Mutations in a nanobody against a Streptomyces acyl carrier protein

The target is an acyl carrier protein from Streptomyces: MSHDLVKDLVVRTAADVLGVRPEDVAQAGDLTEFSTYTSFRALDIVESLEQHLGVEVDAPDLIPHNLRRIDALCRMFRPRAESGPAQMPKEPHGV

The starting nanobody, numbered sequentially along its chain, is: QVQLVESGGGLVQPGRSLRLSCAASGYTFVIIVMAWYRQAPGKQRELVASILLDGDTRYADSVKGRFTISRDNGKNTVYLQMNSLKPEDTAVYYCNVKGTKYWGQGTQVTVSS

Co-folded model of the target and the binder:
């Protein structure tokens, strides 16, 4: 049962920051359902996840939809399966 | 690339006020989080104030009640109104956009008699 370690971390982190139970977070469709939710607590959740996972969220992804939904948070933080080669991936942008 | 230009620093006497500005340009996305940091000689850079696109703000304890962060969303410009300045506020002040690694050169604030 290793379905989704990222989801487990996201749920626990959000629950801790919002002061609610993890099972309630897991059942929520939108974190704004919790009365303790604020824009800054949403940012706190993101920053805690960045620290735990060793990644940084890019500024374009910091939008309200992505900050208040568990599935969206998971998508921002889920690692890519093909990041294993020793070389950096080729550049897709023009530089 | 995102560019940040801080301005408004200077030398002032204790008890006086300054207003810092930071203009962000060179971006193609909505800027959600803007912040001011400061770094005094020999000290770590510290967060002073943050403001979100919706207007929510957060302040370091050392500046609460004296400093006010604000933003003009139409220009993606953030301001820091600094009242009742103390010598301990002496530092280089930097602005930053969350999710980028860009820092400007900062603006020096010196509070001294």
């Amino acid at each position: 049962m290793s379905h989704d370690l990222v989801k487990d971390l996201v749920v626990r982190t959000a629950a801790d920051v919002l002061g609610v139970r993890p099972e309630d977070v897991a059942q929520a469709g939108d974190l704004t359902e919790f009365s303790t939710y604020t824009s800054f607590r949403a940012l706190d959740i993101v920053e805690s996840l960045e620290q735990h996972l060793g990644v940084e969220v890019d500024a374009p992804d910091l939008i309200p939809h992505n900050l208040r939904r568990i599935d969206a948070l998971c998508r921002m933080f889920r690692p890519r399966a093909e990041s294993g080669p020793a070389q950096m991936p080729k550049e897709p942008h023009g530089v | 690339q995102v560019q940040l230009v801080e301005s408004g620093g200077g030398l002032v006497q204790p008890g006086r006020s300054l207003r810092l500005s930071c203009a962000a340009s060179g971006y193609t996305f909505v800027i959600i989080v803007m912040a001011w940091y400061r770094q005094a000689p020999g000290k770590q850079r510290e967060l002073v104030a943050s403001i979100l696109l919706d207007g929510d703000t957060r302040y370091a304890d050392s500046v609460k009640g004296r400093f006010t962060i604000s933003r003009d969303n139409g220009k993606n410009t953030v301001y820091l109104q600094m009242n009742s300045l103390k010598p301990e506020d002496t530092a280089v002040y930097y602005c930053n956009v969350k999710g980028t690694k860009y820092w400007g050169q900062g603006t020096q604030v010196t509070v001294s008699s």

All structures and binding effects are computed rather than measured, and may be mistaken.

The V30Y/D56I/T57M/R58H mutant is predicted to lose much of the starting design's affinity, so that design remains the incumbent. In its CDR2, Asp56 and Arg58 lie against target Phe40, and Arg58 forms a salt bridge with target Asp44. The mutant cannot be placed reliably; losing that charge pair may contribute, but no mutation is isolated.

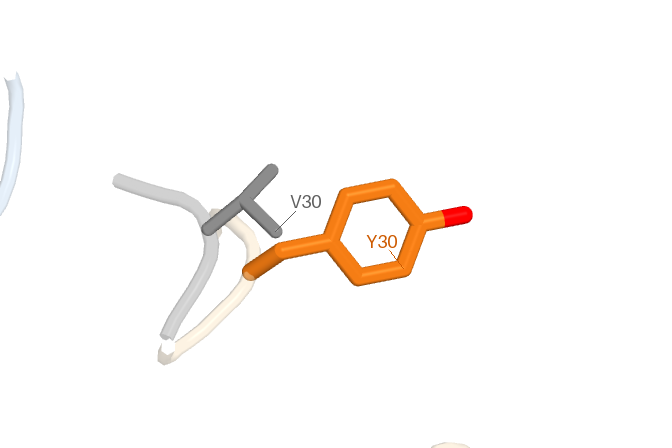
V30Y is overlaid on the incumbent's pose, old side chain gray and new orange, with no target residue (blue elsewhere) near enough to draw. Throughout, dashed lines are the polar contacts of just the one model drawn; the text goes by what most predictions agree on, which may be fewer bonds.

Where T57Y/R58Y/K98F/G99Y is made, predicted affinity falls steeply, and no dependable binding mode emerges. The mutant gives up both Arg58 and CDR3 Lys98, which pairs with target Glu47 and Glu50. Uncharged rings plausibly suit this acidic surface less well than those two cations.

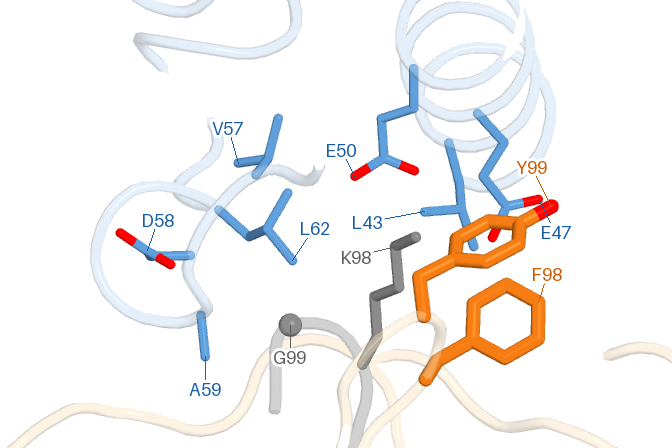
K98F/G99Y is overlaid on the incumbent's pose near target Leu43, Glu47, Glu50 and Ala59.

L52D likely makes the binder neither tighter nor looser, and is not retained. Like leucine, the CDR2 aspartate touches target Ser39 and Phe40, and it adds a hydrogen bond to the Phe40 backbone. The binder shifts, gaining contact with target Pro64 but losing, among other contacts, Lys98's bridge to target Glu50, so gains and losses may cancel.

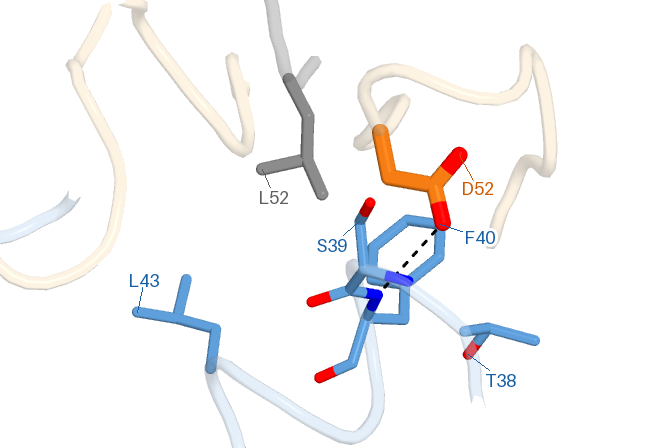
L52D is shown with target Thr38, Ser39, Phe40 and Leu43.

Introducing K101H leaves computed affinity about the same, and the incumbent stands. Lys101 in CDR3 has no persistent partner, whereas histidine hydrogen-bonds to target Glu56. That bond may do little more than replace bonds to water.

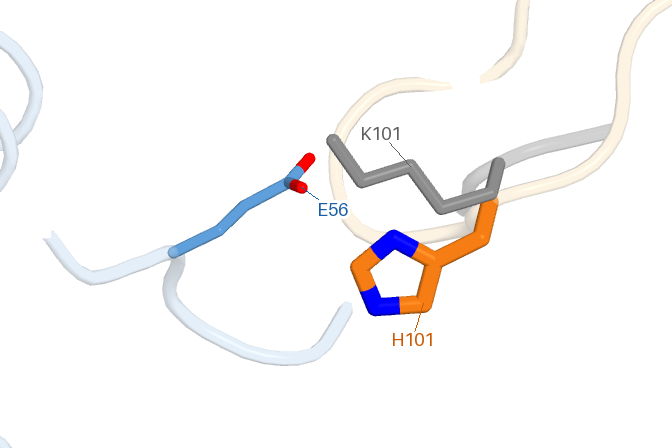
K101H is shown beside target Glu56.

According to the structural model, K101Y leaves binding essentially unaffected, so Lys101 stays. The tyrosine hydrogen-bonds to the backbone of target Glu56 in a shifted pose. Again, an added polar contact here seems worth little.

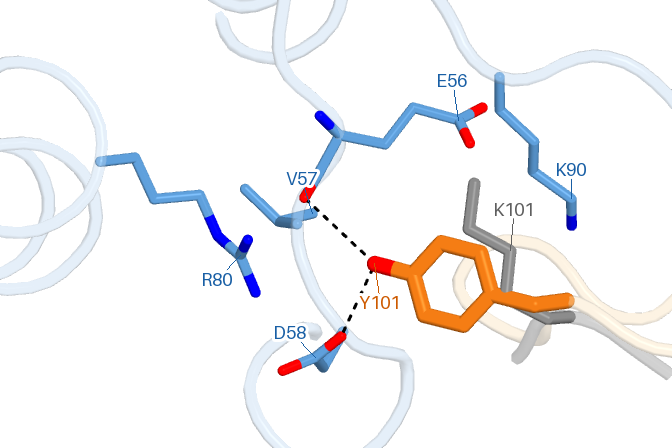
K101Y is shown near target Glu56, Val57 and Asp58, with the incumbent overlaid on the new pose.

The predicted effect of G99L on binding is negative, and the mutation is dropped. Gly99 in CDR3 makes a backbone-to-backbone hydrogen bond with target Ala59. Leucine may disturb this close approach, but the mutant's placement is too uncertain to tell.

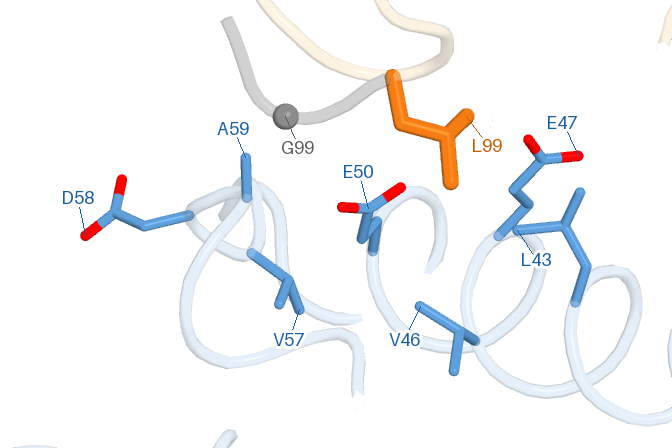
G99L is overlaid on the incumbent's pose near target Val46, Glu50, Val57 and Ala59.

The D56T/T57A/R58K/G99N mutant is expected to lose a great deal of affinity and is discarded. It alters the CDR2 residues facing target Phe40 and Asp44, along with the glycine bonded to target Ala59. Keeping a positive charge at binder position 58 is evidently not enough in this combination, but without a trustworthy pose the cause is unresolved.

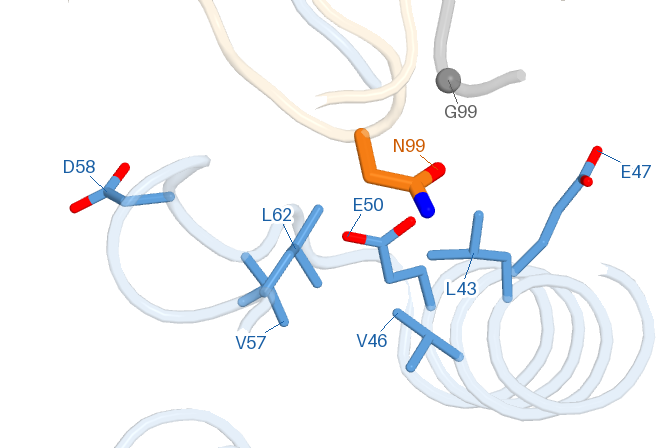
G99N is shown with target Val46, Glu47, Glu50 and Val57.

Where L52I is made, modelled affinity is preserved, and the incumbent is kept. Isoleucine rests against target Ser39 and Phe40 just as leucine does, consistent with their similar size and hydrophobicity.

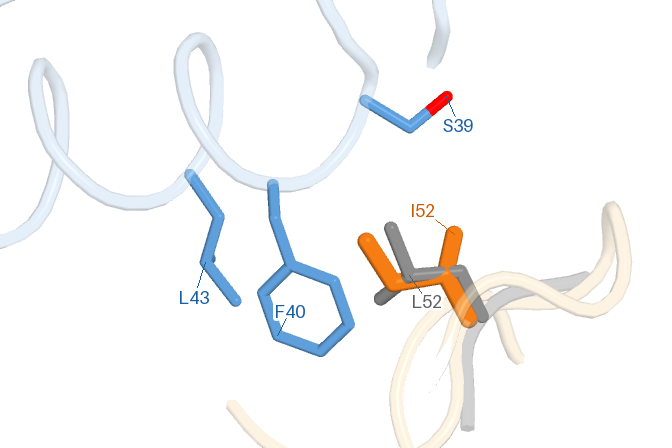
L52I is shown with target Ser39, Phe40 and Leu43.

I32L/D56E/G99Y/T100E is predicted to make a far tighter binder, which becomes the incumbent. In a shifted pose, CDR1 Leu32 keeps isoleucine's contact with target Leu62 and adds Pro64. Binder Glu56, one methylene longer than aspartate, still lies against target Phe40 and now hydrogen-bonds to Thr38 and the backbone of Ser39 and Phe40. These residues sit at the start of a helix, where free amide groups generally welcome a carboxylate.

Binder Tyr99 trades glycine's backbone bond for a hydrogen bond to target Glu50, and spreads over target Glu50, Glu56, Val57, Ala59 and Leu62. Binder Glu100 finds no lasting partner, where threonine grazed target Ala59. The contacts point to positions 56 and 99, although this mutant alone cannot apportion the gain.

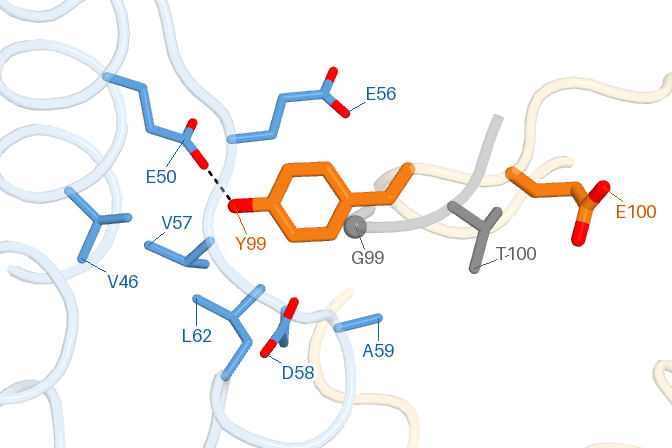
G99Y/T100E is shown with target Glu50, Glu56, Val57, Ala59 and Leu62.

Introducing E56Q into the binder sharply decreases predicted affinity, so glutamate stays. The pose moves, and glutamine still touches target Phe40 but makes none of the hydrogen bonds to Thr38, Ser39 or Phe40. Because the side chains are nearly equal in size, the negative charge probably matters.

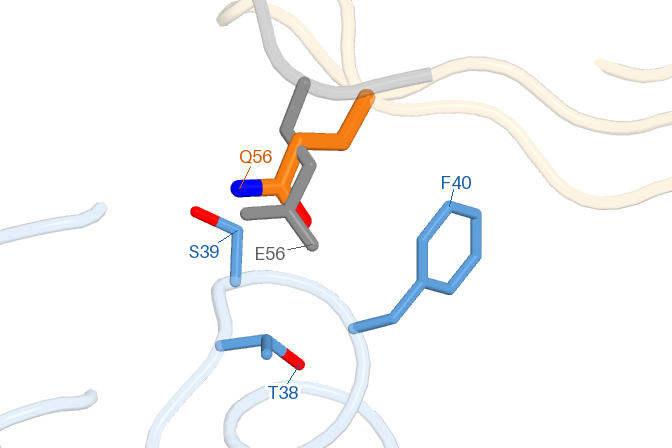
E56Q is shown with target Thr38, Ser39 and Phe40.

In the model, F29W increases binding, and it is carried forward. Both rings at this CDR1 position rest on target Ala59 and Pro60. The larger indole may cover this nonpolar patch more fully, though no new partner explains the gain.

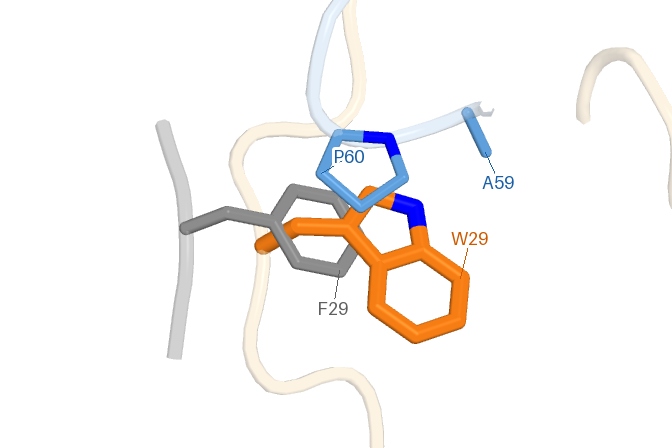
F29W is shown with target Ala59 and Pro60.

The computed effect of L52D on this incumbent is strongly negative, and leucine remains. Aspartate hydrogen-bonds to the backbone of target Ser39 and Phe40, but the binder shifts. Despite some new packing, its Asp54 and Glu56 lose hydrogen bonds to target Ser39, and its Leu53 leaves target Pro64. The same mutation was neutral earlier, which suggests that Asp52 now competes with binder Glu56 for the helix end.

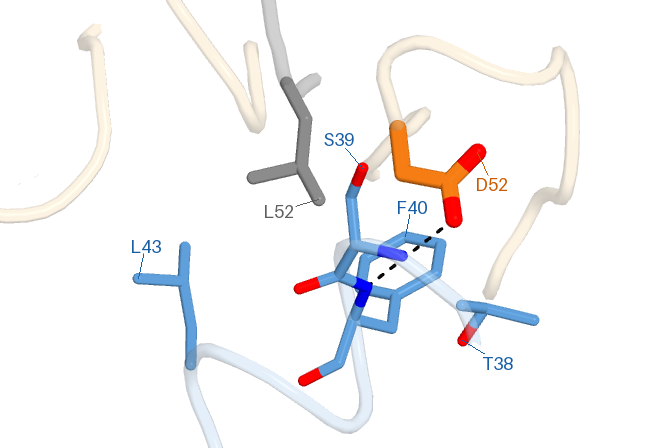
L52D is shown beside target Thr38, Ser39, Phe40 and Leu43.

The K98R mutant suffers a large predicted loss of affinity and is set aside. Arginine keeps the salt bridges to target Glu47 and Glu50 but loses lysine's packing against target Leu43 and His93. Charge alone appears insufficient, and the slimmer lysine may fit better.

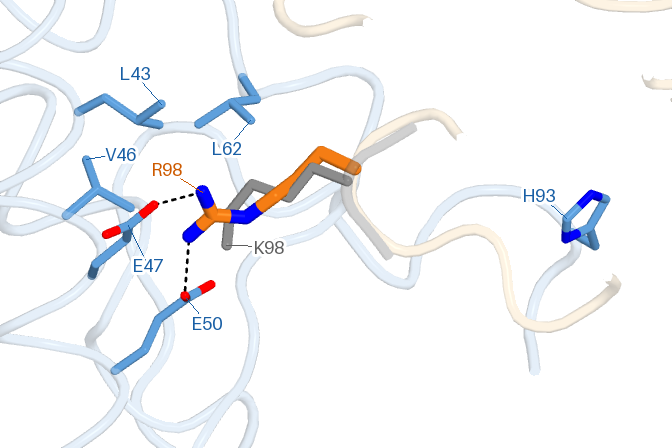
K98R is shown with target Leu43, Glu47, Glu50, Leu62 and His93.

Where Y99E is made, expected affinity drops sharply, and tyrosine is kept. The mutant has no well-defined placement. It presumably suffers both from losing the ring's broad packing and from bringing a negative charge near target Glu50 and Glu56.

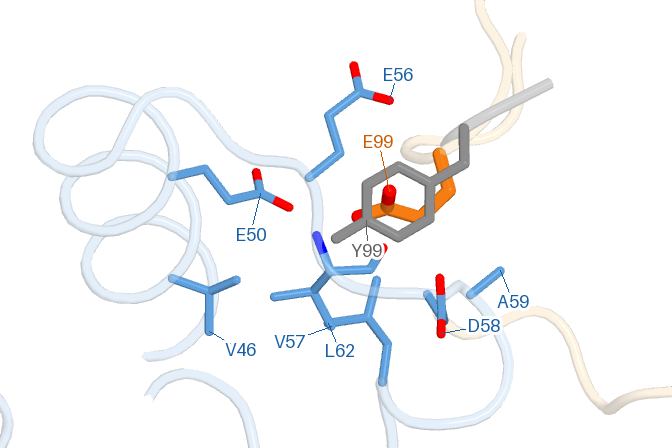
Y99E is shown with target Glu50, Glu56, Val57 and Ala59.

T57A is predicted to make the binder neither tighter nor looser, and is not adopted. Either residue at this CDR2 position only brushes target Phe40, so the side chain probably contributes little.

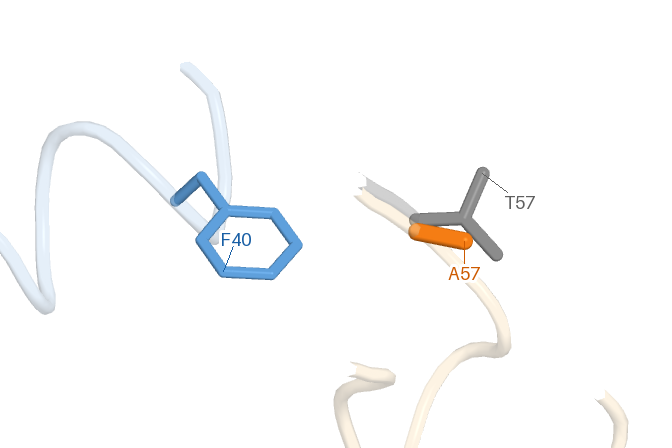
T57A is shown near target Phe40.

Introducing A35Y leaves modelled affinity roughly unchanged, and the incumbent stands. Binder Ala35 grazes target His93, while tyrosine, in a shifted pose, skims target Leu43 and Glu47. The extra bulk finds no substantial contact.

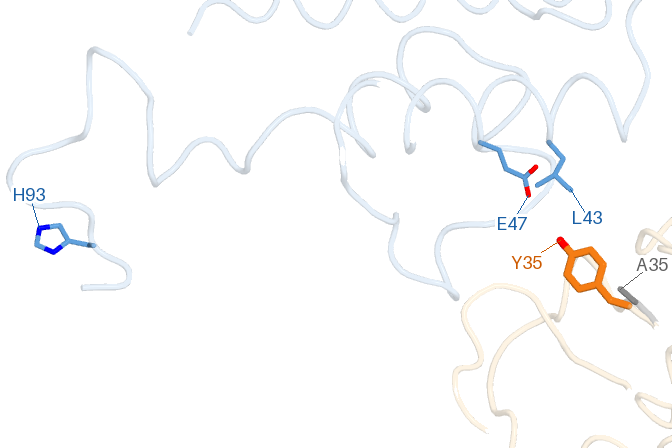
A35Y is shown with target Leu43, Glu47 and His93.

According to the model, L52D/L53I/E56D/K98R greatly decreases binding, and none of it is retained. Binder Asp52 bonds to the target Ser39 backbone, but the shorter Asp56 loses glutamate's hydrogen bonds, and Ile53 lacks leucine's contact with target Pro64. In the altered pose, binder Arg98 bridges target Asp44 and Glu47 rather than Glu47 and Glu50, while binder Tyr99 withdraws from target Glu56, Val57 and Ala59. L52D and K98R are each unfavorable alone in this incumbent; the share of the other two is unknown.

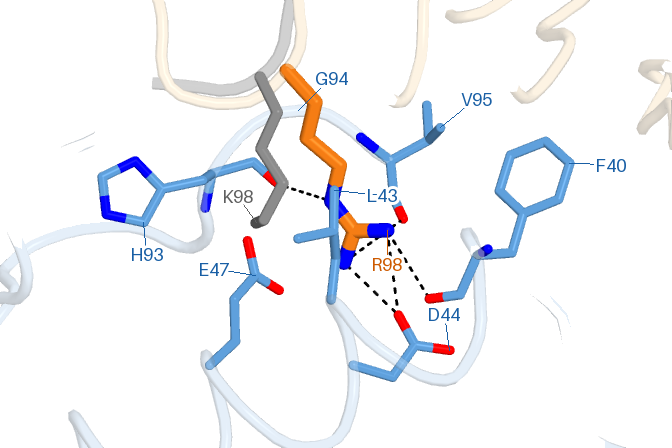
K98R is shown near target Phe40, Asp44, Glu47 and Val95, with the incumbent overlaid on the new pose.

The predicted effect of L52M is positive, and this mutant becomes the incumbent. Methionine keeps leucine's contacts with target Ser39 and Phe40 and also reaches Leu43, while binder Glu56 exchanges packing against target Ser39 for another hydrogen bond to it. A longer, flexible nonpolar chain seems to fill this site without displacing the neighboring carboxylate.

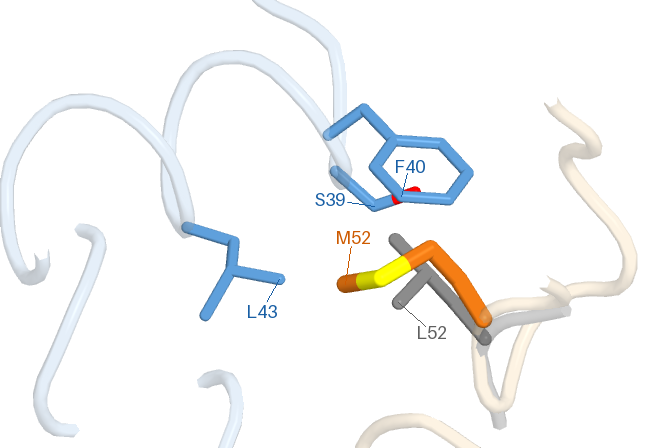
L52M is shown with target Ser39, Phe40 and Leu43.

The Y99F mutant is predicted to lose much of its affinity, so tyrosine stays. Phenylalanine cannot hydrogen-bond to target Glu50, and its ring leaves target Glu56 and Ala59 for Val46 and Leu62. Binder Lys98 also loses its bridge to target Glu50 and its contact with Leu43, and binder Leu32 leaves target Pro64. The hydroxyl probably helps position both the ring and its neighbors.

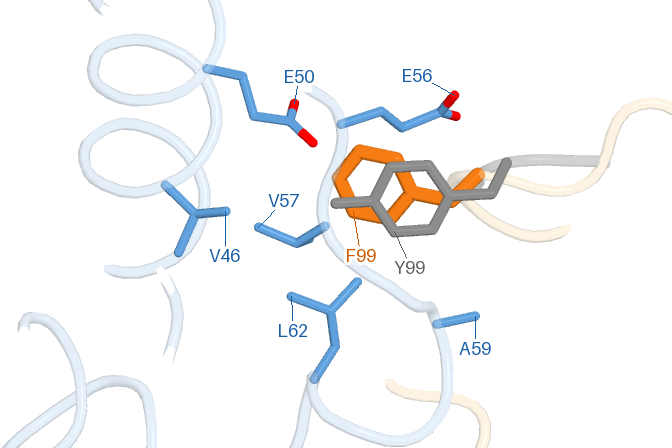
Y99F is shown with target Val46, Glu50, Glu56, Val57, Ala59 and Leu62.

The best design overall carries F29W/I32L/L52M/D56E/G99Y/T100E, has a confidently modelled interface, and is predicted to bind far more tightly than the start: QVQLVESGGGLVQPGRSLRLSCAASGYTWVILVMAWYRQAPGKQRELVASIMLDGETRYADSVKGRFTISRDNGKNTVYLQMNSLKPEDTAVYYCNVKYEKYWGQGTQVTVSS

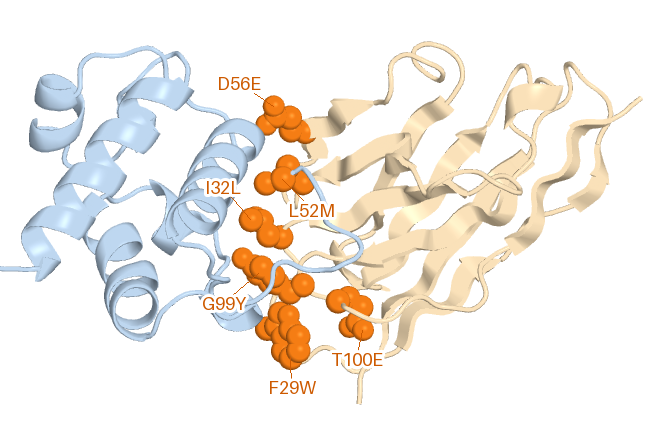
The final complex is shown with the target pale blue, the binder pale orange and the side chains that differ from the start as orange spheres.

The predictions favor a binder with two polar anchors. In CDR2, glutamate at 56 caps the helix end at target Thr38 to Phe40, supported by Asp54 bonding to target Ser39 and Arg58 pairing with target Asp44. In CDR3, lysine at 98 bridges target Glu47 and Glu50, and tyrosine at 99 supplies both a broad ring and a hydroxyl for Glu50. Around these, the predictions favor nonpolar coverage: tryptophan at 29 over target Ala59 and Pro60, and methionine at 52 against target Phe40 and Leu43. Binder Leu32 covers target Leu62 and Pro64, though its separate contribution is untested.

The predictions disfavor neutralizing binder Glu56, crowding it with aspartate at 52, substituting arginine at 98, or replacing Tyr99 with phenylalanine or glutamate. Even conservative exchanges at the anchors are costly in the model, whereas the single mutations tried at binder positions 35, 57 and 101 make little predicted difference.